A leucine on a surface loop, flanked by charged side chains, lay at the center of the site studied here. The target was a bacterial mannose-6-phosphate isomerase type II C-terminal domain-containing protein, possibly a single domain of it, and the binder was a 123-residue nanobody.

Target sequence: MMQTTLRTETIERTQRPWGWYETISEVPGNKIKRIGVFPGQQLSLQKHHQRAEHWVVTEGIARVTLDDRQFDLKPGEYCDIAIGQVHRLANLTDGPVEIVEVQFGSYLGEDDIVRLQDDYGRN

Starting nanobody sequence: DVQLVESGGGLVQPGGSLRLSCAASGRTISTISMGWFRQAPGKEREFIGAITRGTGTTYYALSEYGRFTISRDNSKNTLYLQMNSLRPEDTAVYYCAALEGGLLDRPEDYDYWGQGTLVTVSS

Residues were numbered sequentially along each chain, without an antibody numbering scheme. All structures and all gains or losses in binding were computed predictions, and none was checked by experiment.

In the starting model, that leucine, target Leu92, was contacted by binder Tyr59 from CDR2 and by Leu103, Leu104 and Asp105 from CDR3. Binder Asp105 and Arg106 formed salt bridges with target Arg63 and Asp72, respectively, both on strands. Binder Ser33, Thr52 and Arg53 gathered around target Asp94, while Thr52 and Thr57 reached the target loop containing Pro39 and Gly40. Each variant was built on the current lead and compared with it.

The Leu103Ile mutation altered a CDR3 residue that rested against target Leu92. It was predicted to stabilize the complex, and this variant became the current lead. Ile103 contacted target Ile61 instead, suggesting that the different branching let it settle against a neighboring hydrophobic surface.

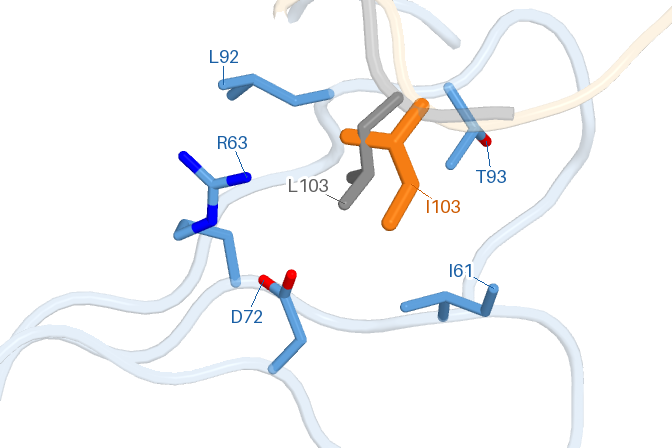
Binder Leu103Ile, with the old side chain in gray, the new one in orange, and target Ile61, Arg63, Asp72, Leu92 and Thr93 in blue. Dashes in these pictures mark polar contacts in a single prediction; the text counts only contacts that most of the models share.

Asp105Gln replaced the CDR3 carboxylate that paired with target Arg63 and lay against Leu92. The variant was expected to be a much weaker binder. It could not be placed reliably on the target, plausibly because a longer, neutral amide could not reproduce the salt bridge.

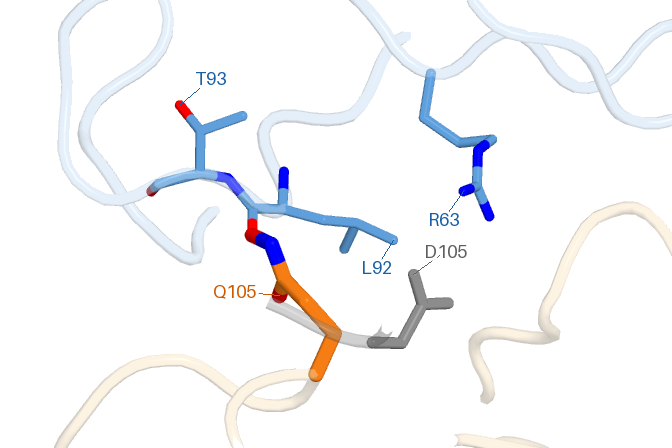
Binder Asp105Gln beside target Arg63, Leu92 and Thr93.

Ile103Arg put a long, charged side chain where the binder had touched target Ile61. It was predicted to be strongly deleterious, and no dependable binding mode emerged. Arginine was probably ill suited to a hydrophobic contact near the positive charge of target Arg63.

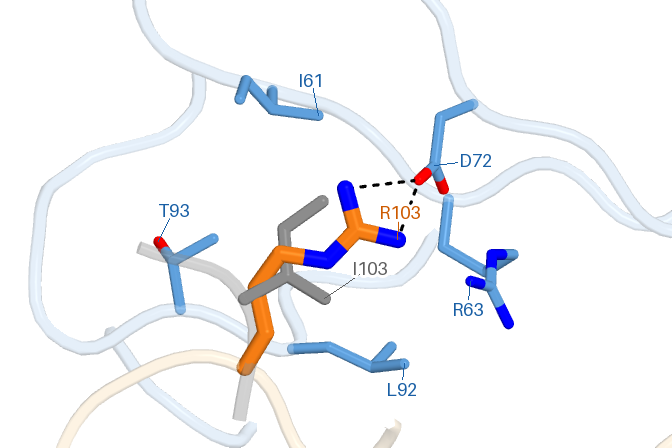
Binder Ile103Arg near target Ile61, Arg63, Asp72 and Leu92.

In CDR2, Tyr59Trp enlarged an aromatic ring that leaned on target Leu92. The predicted effect was neutral, and the mutation was not kept. Trp59 retained that contact and also reached target Gly40 and Gln42, so covering more surface here apparently brought no net benefit.

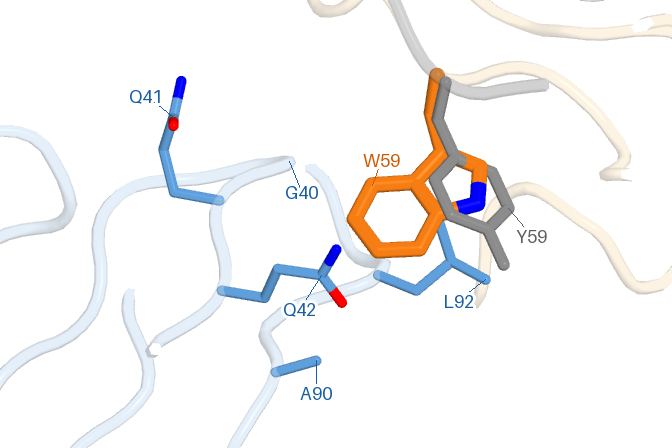
Binder Tyr59Trp with target Gly40, Gln42 and Leu92.

Another variant combined Tyr59Ser, Ile103Thr, Leu104Tyr and Arg106Pro. In the current lead, Tyr59 touched target Leu92, Ile103 touched target Ile61, and Arg106 paired with target Asp72. Leu104 lay against target Leu92 and Thr93 and shared a backbone hydrogen bond with Leu92. Together the mutations were predicted to destabilize the complex severely, leaving its geometry uncertain. Lost packing, a lost salt bridge and a proline-constrained loop could each have contributed.

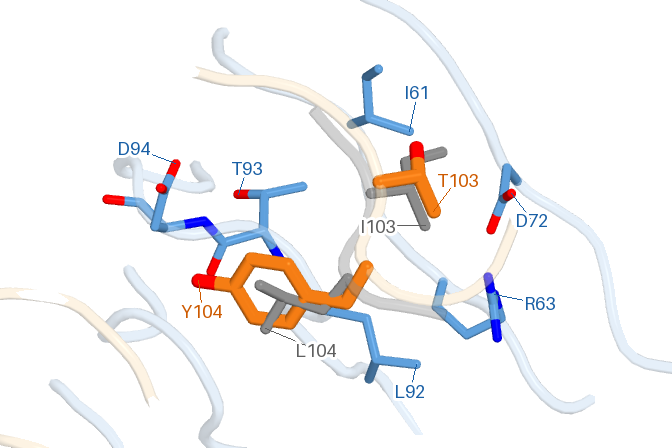
Binder Leu104Tyr and Ile103Thr, superimposed on the earlier design's pose, near target Ile61, Leu92 and Thr93.

Leu104Ile changed only the branching of the binder residue that met target Leu92 and Thr93. A weaker binder was expected. The backbone hydrogen bond and packing with Leu92 survived, but the Thr93 contact disappeared. Binder Ile103 also shifted from target Ile61 to Leu92, and binder Ser33 lost its packing against target Asp94. Branching next to the backbone may have fitted less well and unsettled the surrounding interface.

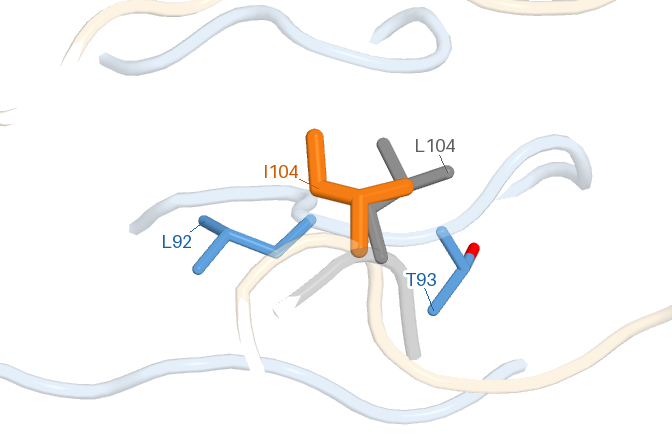
Binder Leu104Ile against target Leu92 and Thr93.

Arg53Tyr exchanged a CDR2 residue that both packed against target Asp94 and formed a salt bridge with it. The mutation was predicted to be deleterious. Tyr53 still touched Asp94, and the backbone of binder Gly101 gained a hydrogen bond to it, but these apparently did not make up for the missing charge pair.

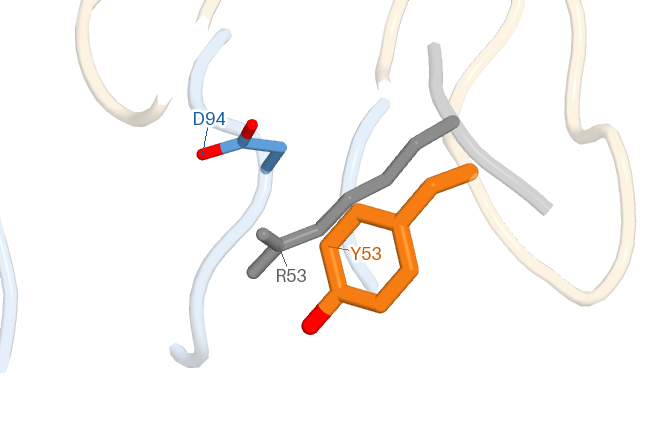
Binder Arg53Tyr next to target Asp94.

Asp105Ala cut the binder's partner for target Arg63, also in contact with Leu92, back to a methyl group. This was predicted to destabilize the complex greatly, and no reliable arrangement was obtained. Since a longer and a shorter neutral residue fared alike, loss of the negative charge was the likeliest cause.

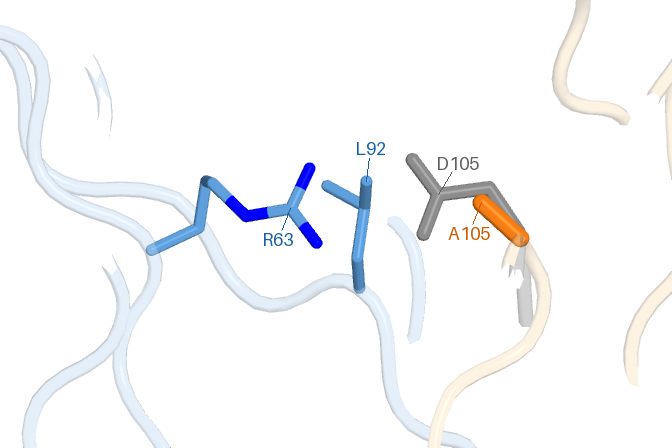
Binder Asp105Ala, overlaid on the earlier design's pose, with target Arg63 and Leu92.

Thr52Ile replaced a small polar CDR2 residue that touched target Pro39 in the current lead. It was predicted to be beneficial and was carried forward alongside Ile103. Ile52 contacted both Pro39 and Asp94 of the target, although binder Thr57 lost contact with target Gly40. The larger nonpolar side chain probably filled the space between these target loops more completely.

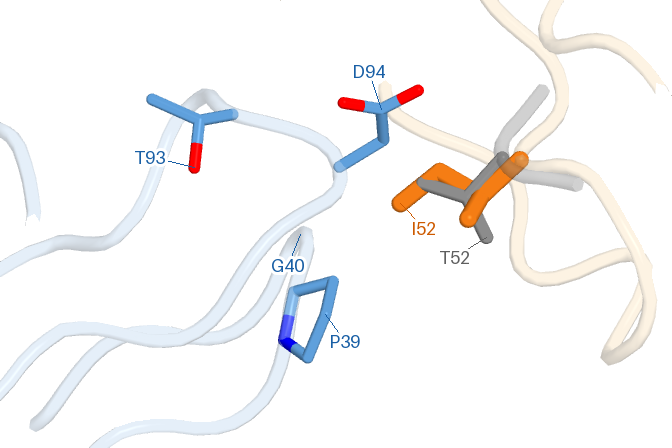
Binder Thr52Ile among target Pro39, Gly40, Thr93 and Asp94.

Ile52Leu, Ile103Arg, Leu104Thr and Glu108Leu were then introduced together. Ile52 had spanned target Pro39 and Asp94, Ile103 had met target Ile61, and Leu104 had engaged target Leu92 and Thr93, whereas Glu108 had no persistent contact. The result was expected to bind far more weakly, and its position on the target was unresolved. Ile103Arg had been strongly deleterious alone and may have been sufficient, so little could be inferred about the other mutations.

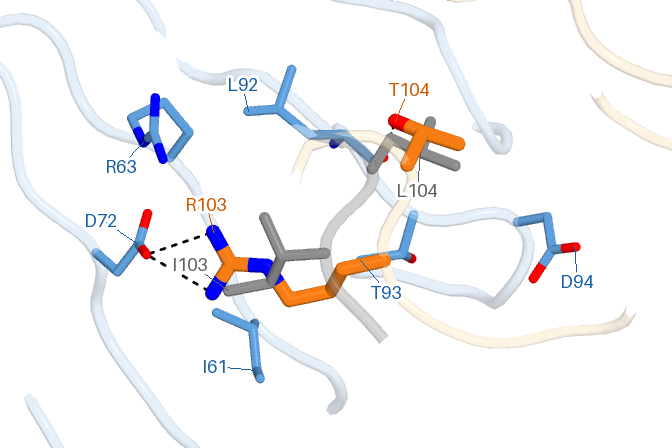
Binder Ile103Arg and Leu104Thr near target Ile61, Arg63, Leu92 and Thr93.

Tyr59Asn substituted a small amide for the ring lying against target Leu92. The variant was expected to be a stronger binder and became the current lead. Asn59 formed a hydrogen bond to the backbone of target Gly40. New packing also appeared between binder Ile52 and target Gly40, binder Thr57 and target Gln41, and binder Leu99 and target Asp94. A compact polar group may have let CDR2 sit closer than either aromatic ring had allowed.

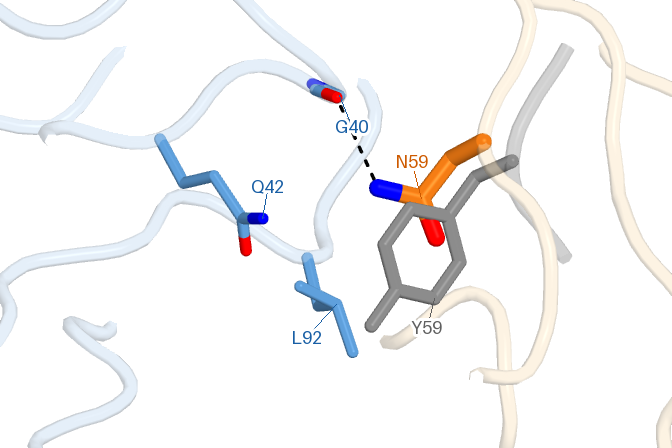
Binder Tyr59Asn with target Gly40, Gln42 and Leu92.

The next variant carried Arg53Lys, Asn59Asp, Ile103Leu and Leu104Asn. Arg53 had held target Asp94 through a salt bridge and a hydrogen bond to its backbone, and Asn59 had bonded to target Gly40. Ile103 and Leu104 had covered target Ile61, Leu92 and Thr93. The combination was predicted to be highly deleterious and gave no trustworthy model of the complex. No mutation was isolated, but asparagine at 104 would have reduced hydrophobic packing, and aspartate at 59 could not have donated a side-chain hydrogen bond.

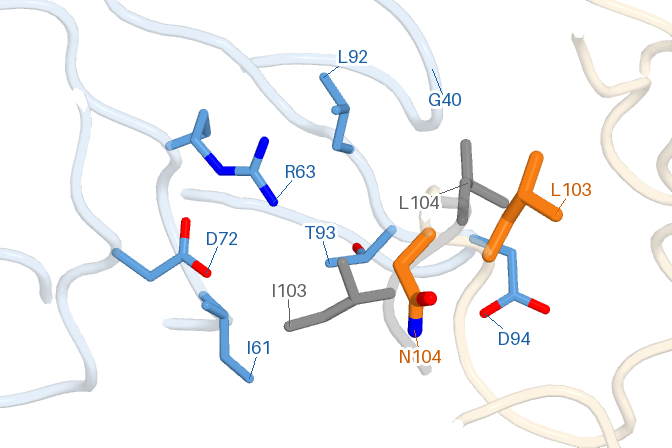
Binder Ile103Leu and Leu104Asn, placed on the earlier design's pose, near target Ile61, Leu92 and Thr93.

Leu99Arg, Glu100His, Gly101Arg and Ile103Arg made CDR3 considerably more basic. Leu99 had packed against target Asp94, which Glu100 and Gly101 only grazed, and Ile103 had contacted target Ile61. A large destabilization was predicted, with no well-defined binding mode. The presence of Ile103Arg again offered a possible explanation and obscured the effects of its companions.

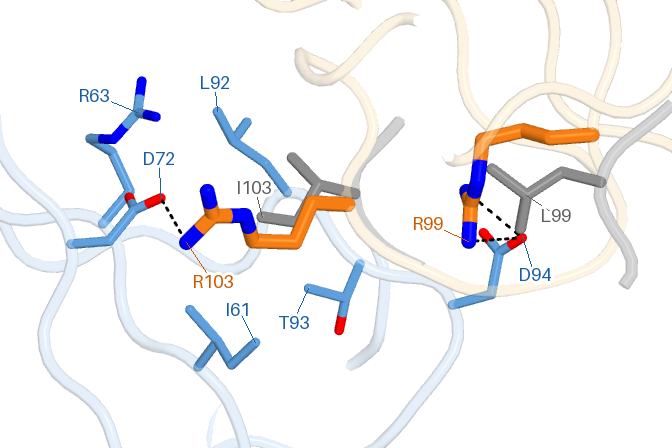
Binder Ile103Arg and Leu99Arg with target Ile61, Arg63, Asp72 and Asp94.

Ile32Leu, Thr58Val, Glu100Arg and Ile103Leu were spread across all three CDRs. Ile32 had no lasting contact, Thr58 and Glu100 only brushed target Gly40 and Asp94, respectively, and Ile103 rested on target Ile61. This set was predicted to stabilize the complex, and all four mutations entered the current lead. Leu103 now lay against target Asp72 and Leu92, the other three residues made no consistent contact, and a hydrogen bond from the backbone of binder Gly102 to target Asp94 was lost. The contacts did not explain the gain. Because isoleucine had earlier outperformed leucine at 103, the reversion could not be assumed to have helped.

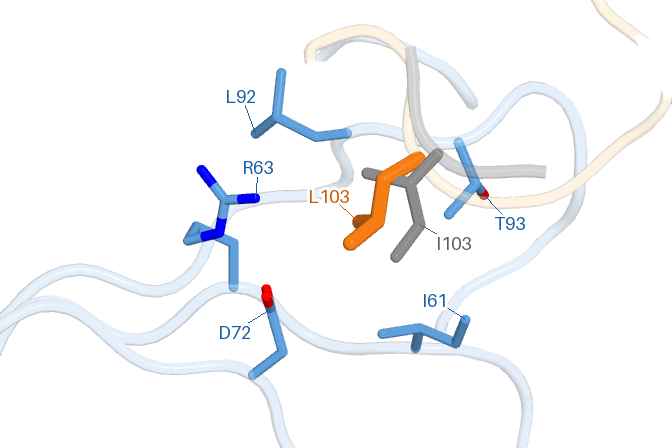
Binder Ile103Leu beside target Ile61, Asp72 and Leu92.

Asp109Ser removed a charge from a CDR3 position with no sustained target contact. It was predicted to be neutral and was not retained. Ser109 likewise stayed clear of the target, which probably accounted for the lack of effect.

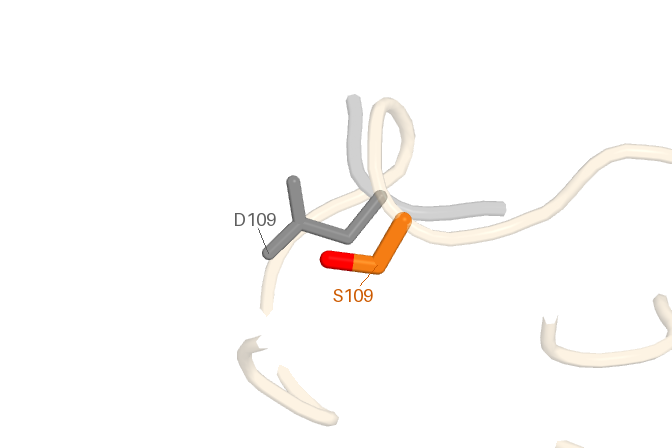
Binder Asp109Ser, with no target residue near enough to be drawn.

Leu103Thr placed a smaller, more polar residue where leucine had contacted target Asp72 and Leu92. Weaker binding was expected, and leucine was kept. Thr103 still touched Leu92 but no longer reached Asp72, consistent with a need for a larger aliphatic side chain here.

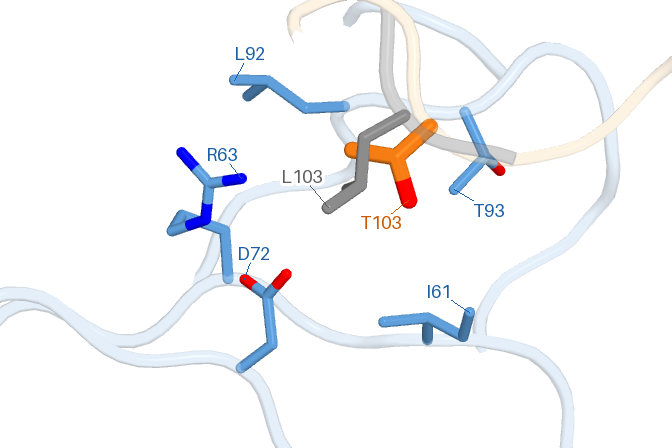
Binder Leu103Thr near target Ile61, Asp72 and Leu92.

Leu104Ser shortened the residue that packed against target Leu92 and Thr93 and bonded to the Leu92 backbone. The mutation was predicted to be severely deleterious, and the nanobody could not be positioned with confidence. Serine could in principle have made the same backbone bond, which suggested that the leucine side chain was needed to hold this segment in place.

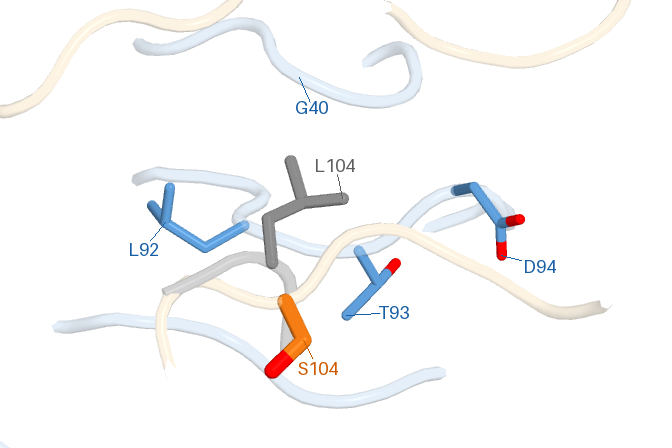
Binder Leu104Ser, superimposed on the earlier design's pose, with target Gly40, Leu92, Thr93 and Asp94.

The best design overall carried Ile32Leu, Thr52Ile, Thr58Val, Tyr59Asn and Glu100Arg, with position 103 returned to leucine. It was expected to be a far stronger binder than the starting nanobody, and its interface was modelled with moderate confidence. In that model the framework also met target Arg122, through packing by Tyr60 and a hydrogen bond from the backbone of Phe68.

Final nanobody sequence: DVQLVESGGGLVQPGGSLRLSCAASGRTISTLSMGWFRQAPGKEREFIGAIIRGTGTVNYALSEYGRFTISRDNSKNTLYLQMNSLRPEDTAVYYCAALRGGLLDRPEDYDYWGQGTLVTVSS

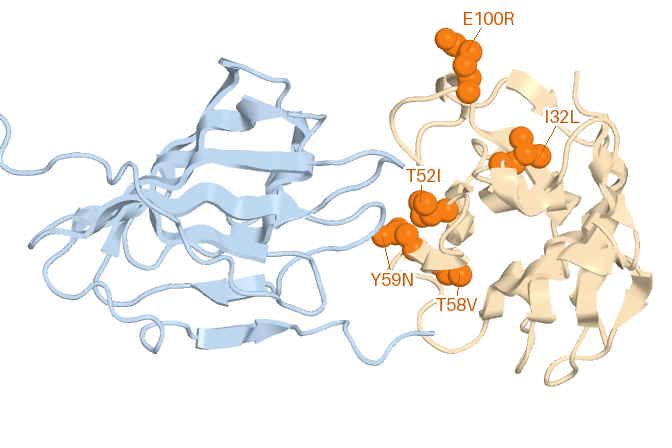
The whole final complex, with the target in pale blue, the binder in pale orange, and side chains that differ from the start as orange spheres.

Taken together, the predictions favored a binder that gripped the target loop from Leu92 to Asp94 with aliphatic side chains and complementary charges. In CDR3 they favored leucine at 104, bonded backbone to backbone with target Leu92, aspartate at 105 opposite target Arg63, and leucine or isoleucine at 103. In CDR2 they favored arginine at 53 for target Asp94, isoleucine at 52 between target Pro39 and Asp94, and asparagine at 59 for the backbone of target Gly40. Extra aromatic bulk at binder position 59 and removal of the charge at 109 offered no predicted advantage. The changes they disfavored were loss of the charge at 53 or 105, arginine or threonine at 103, and replacement of Leu104 by a small polar residue or even by its isomer isoleucine.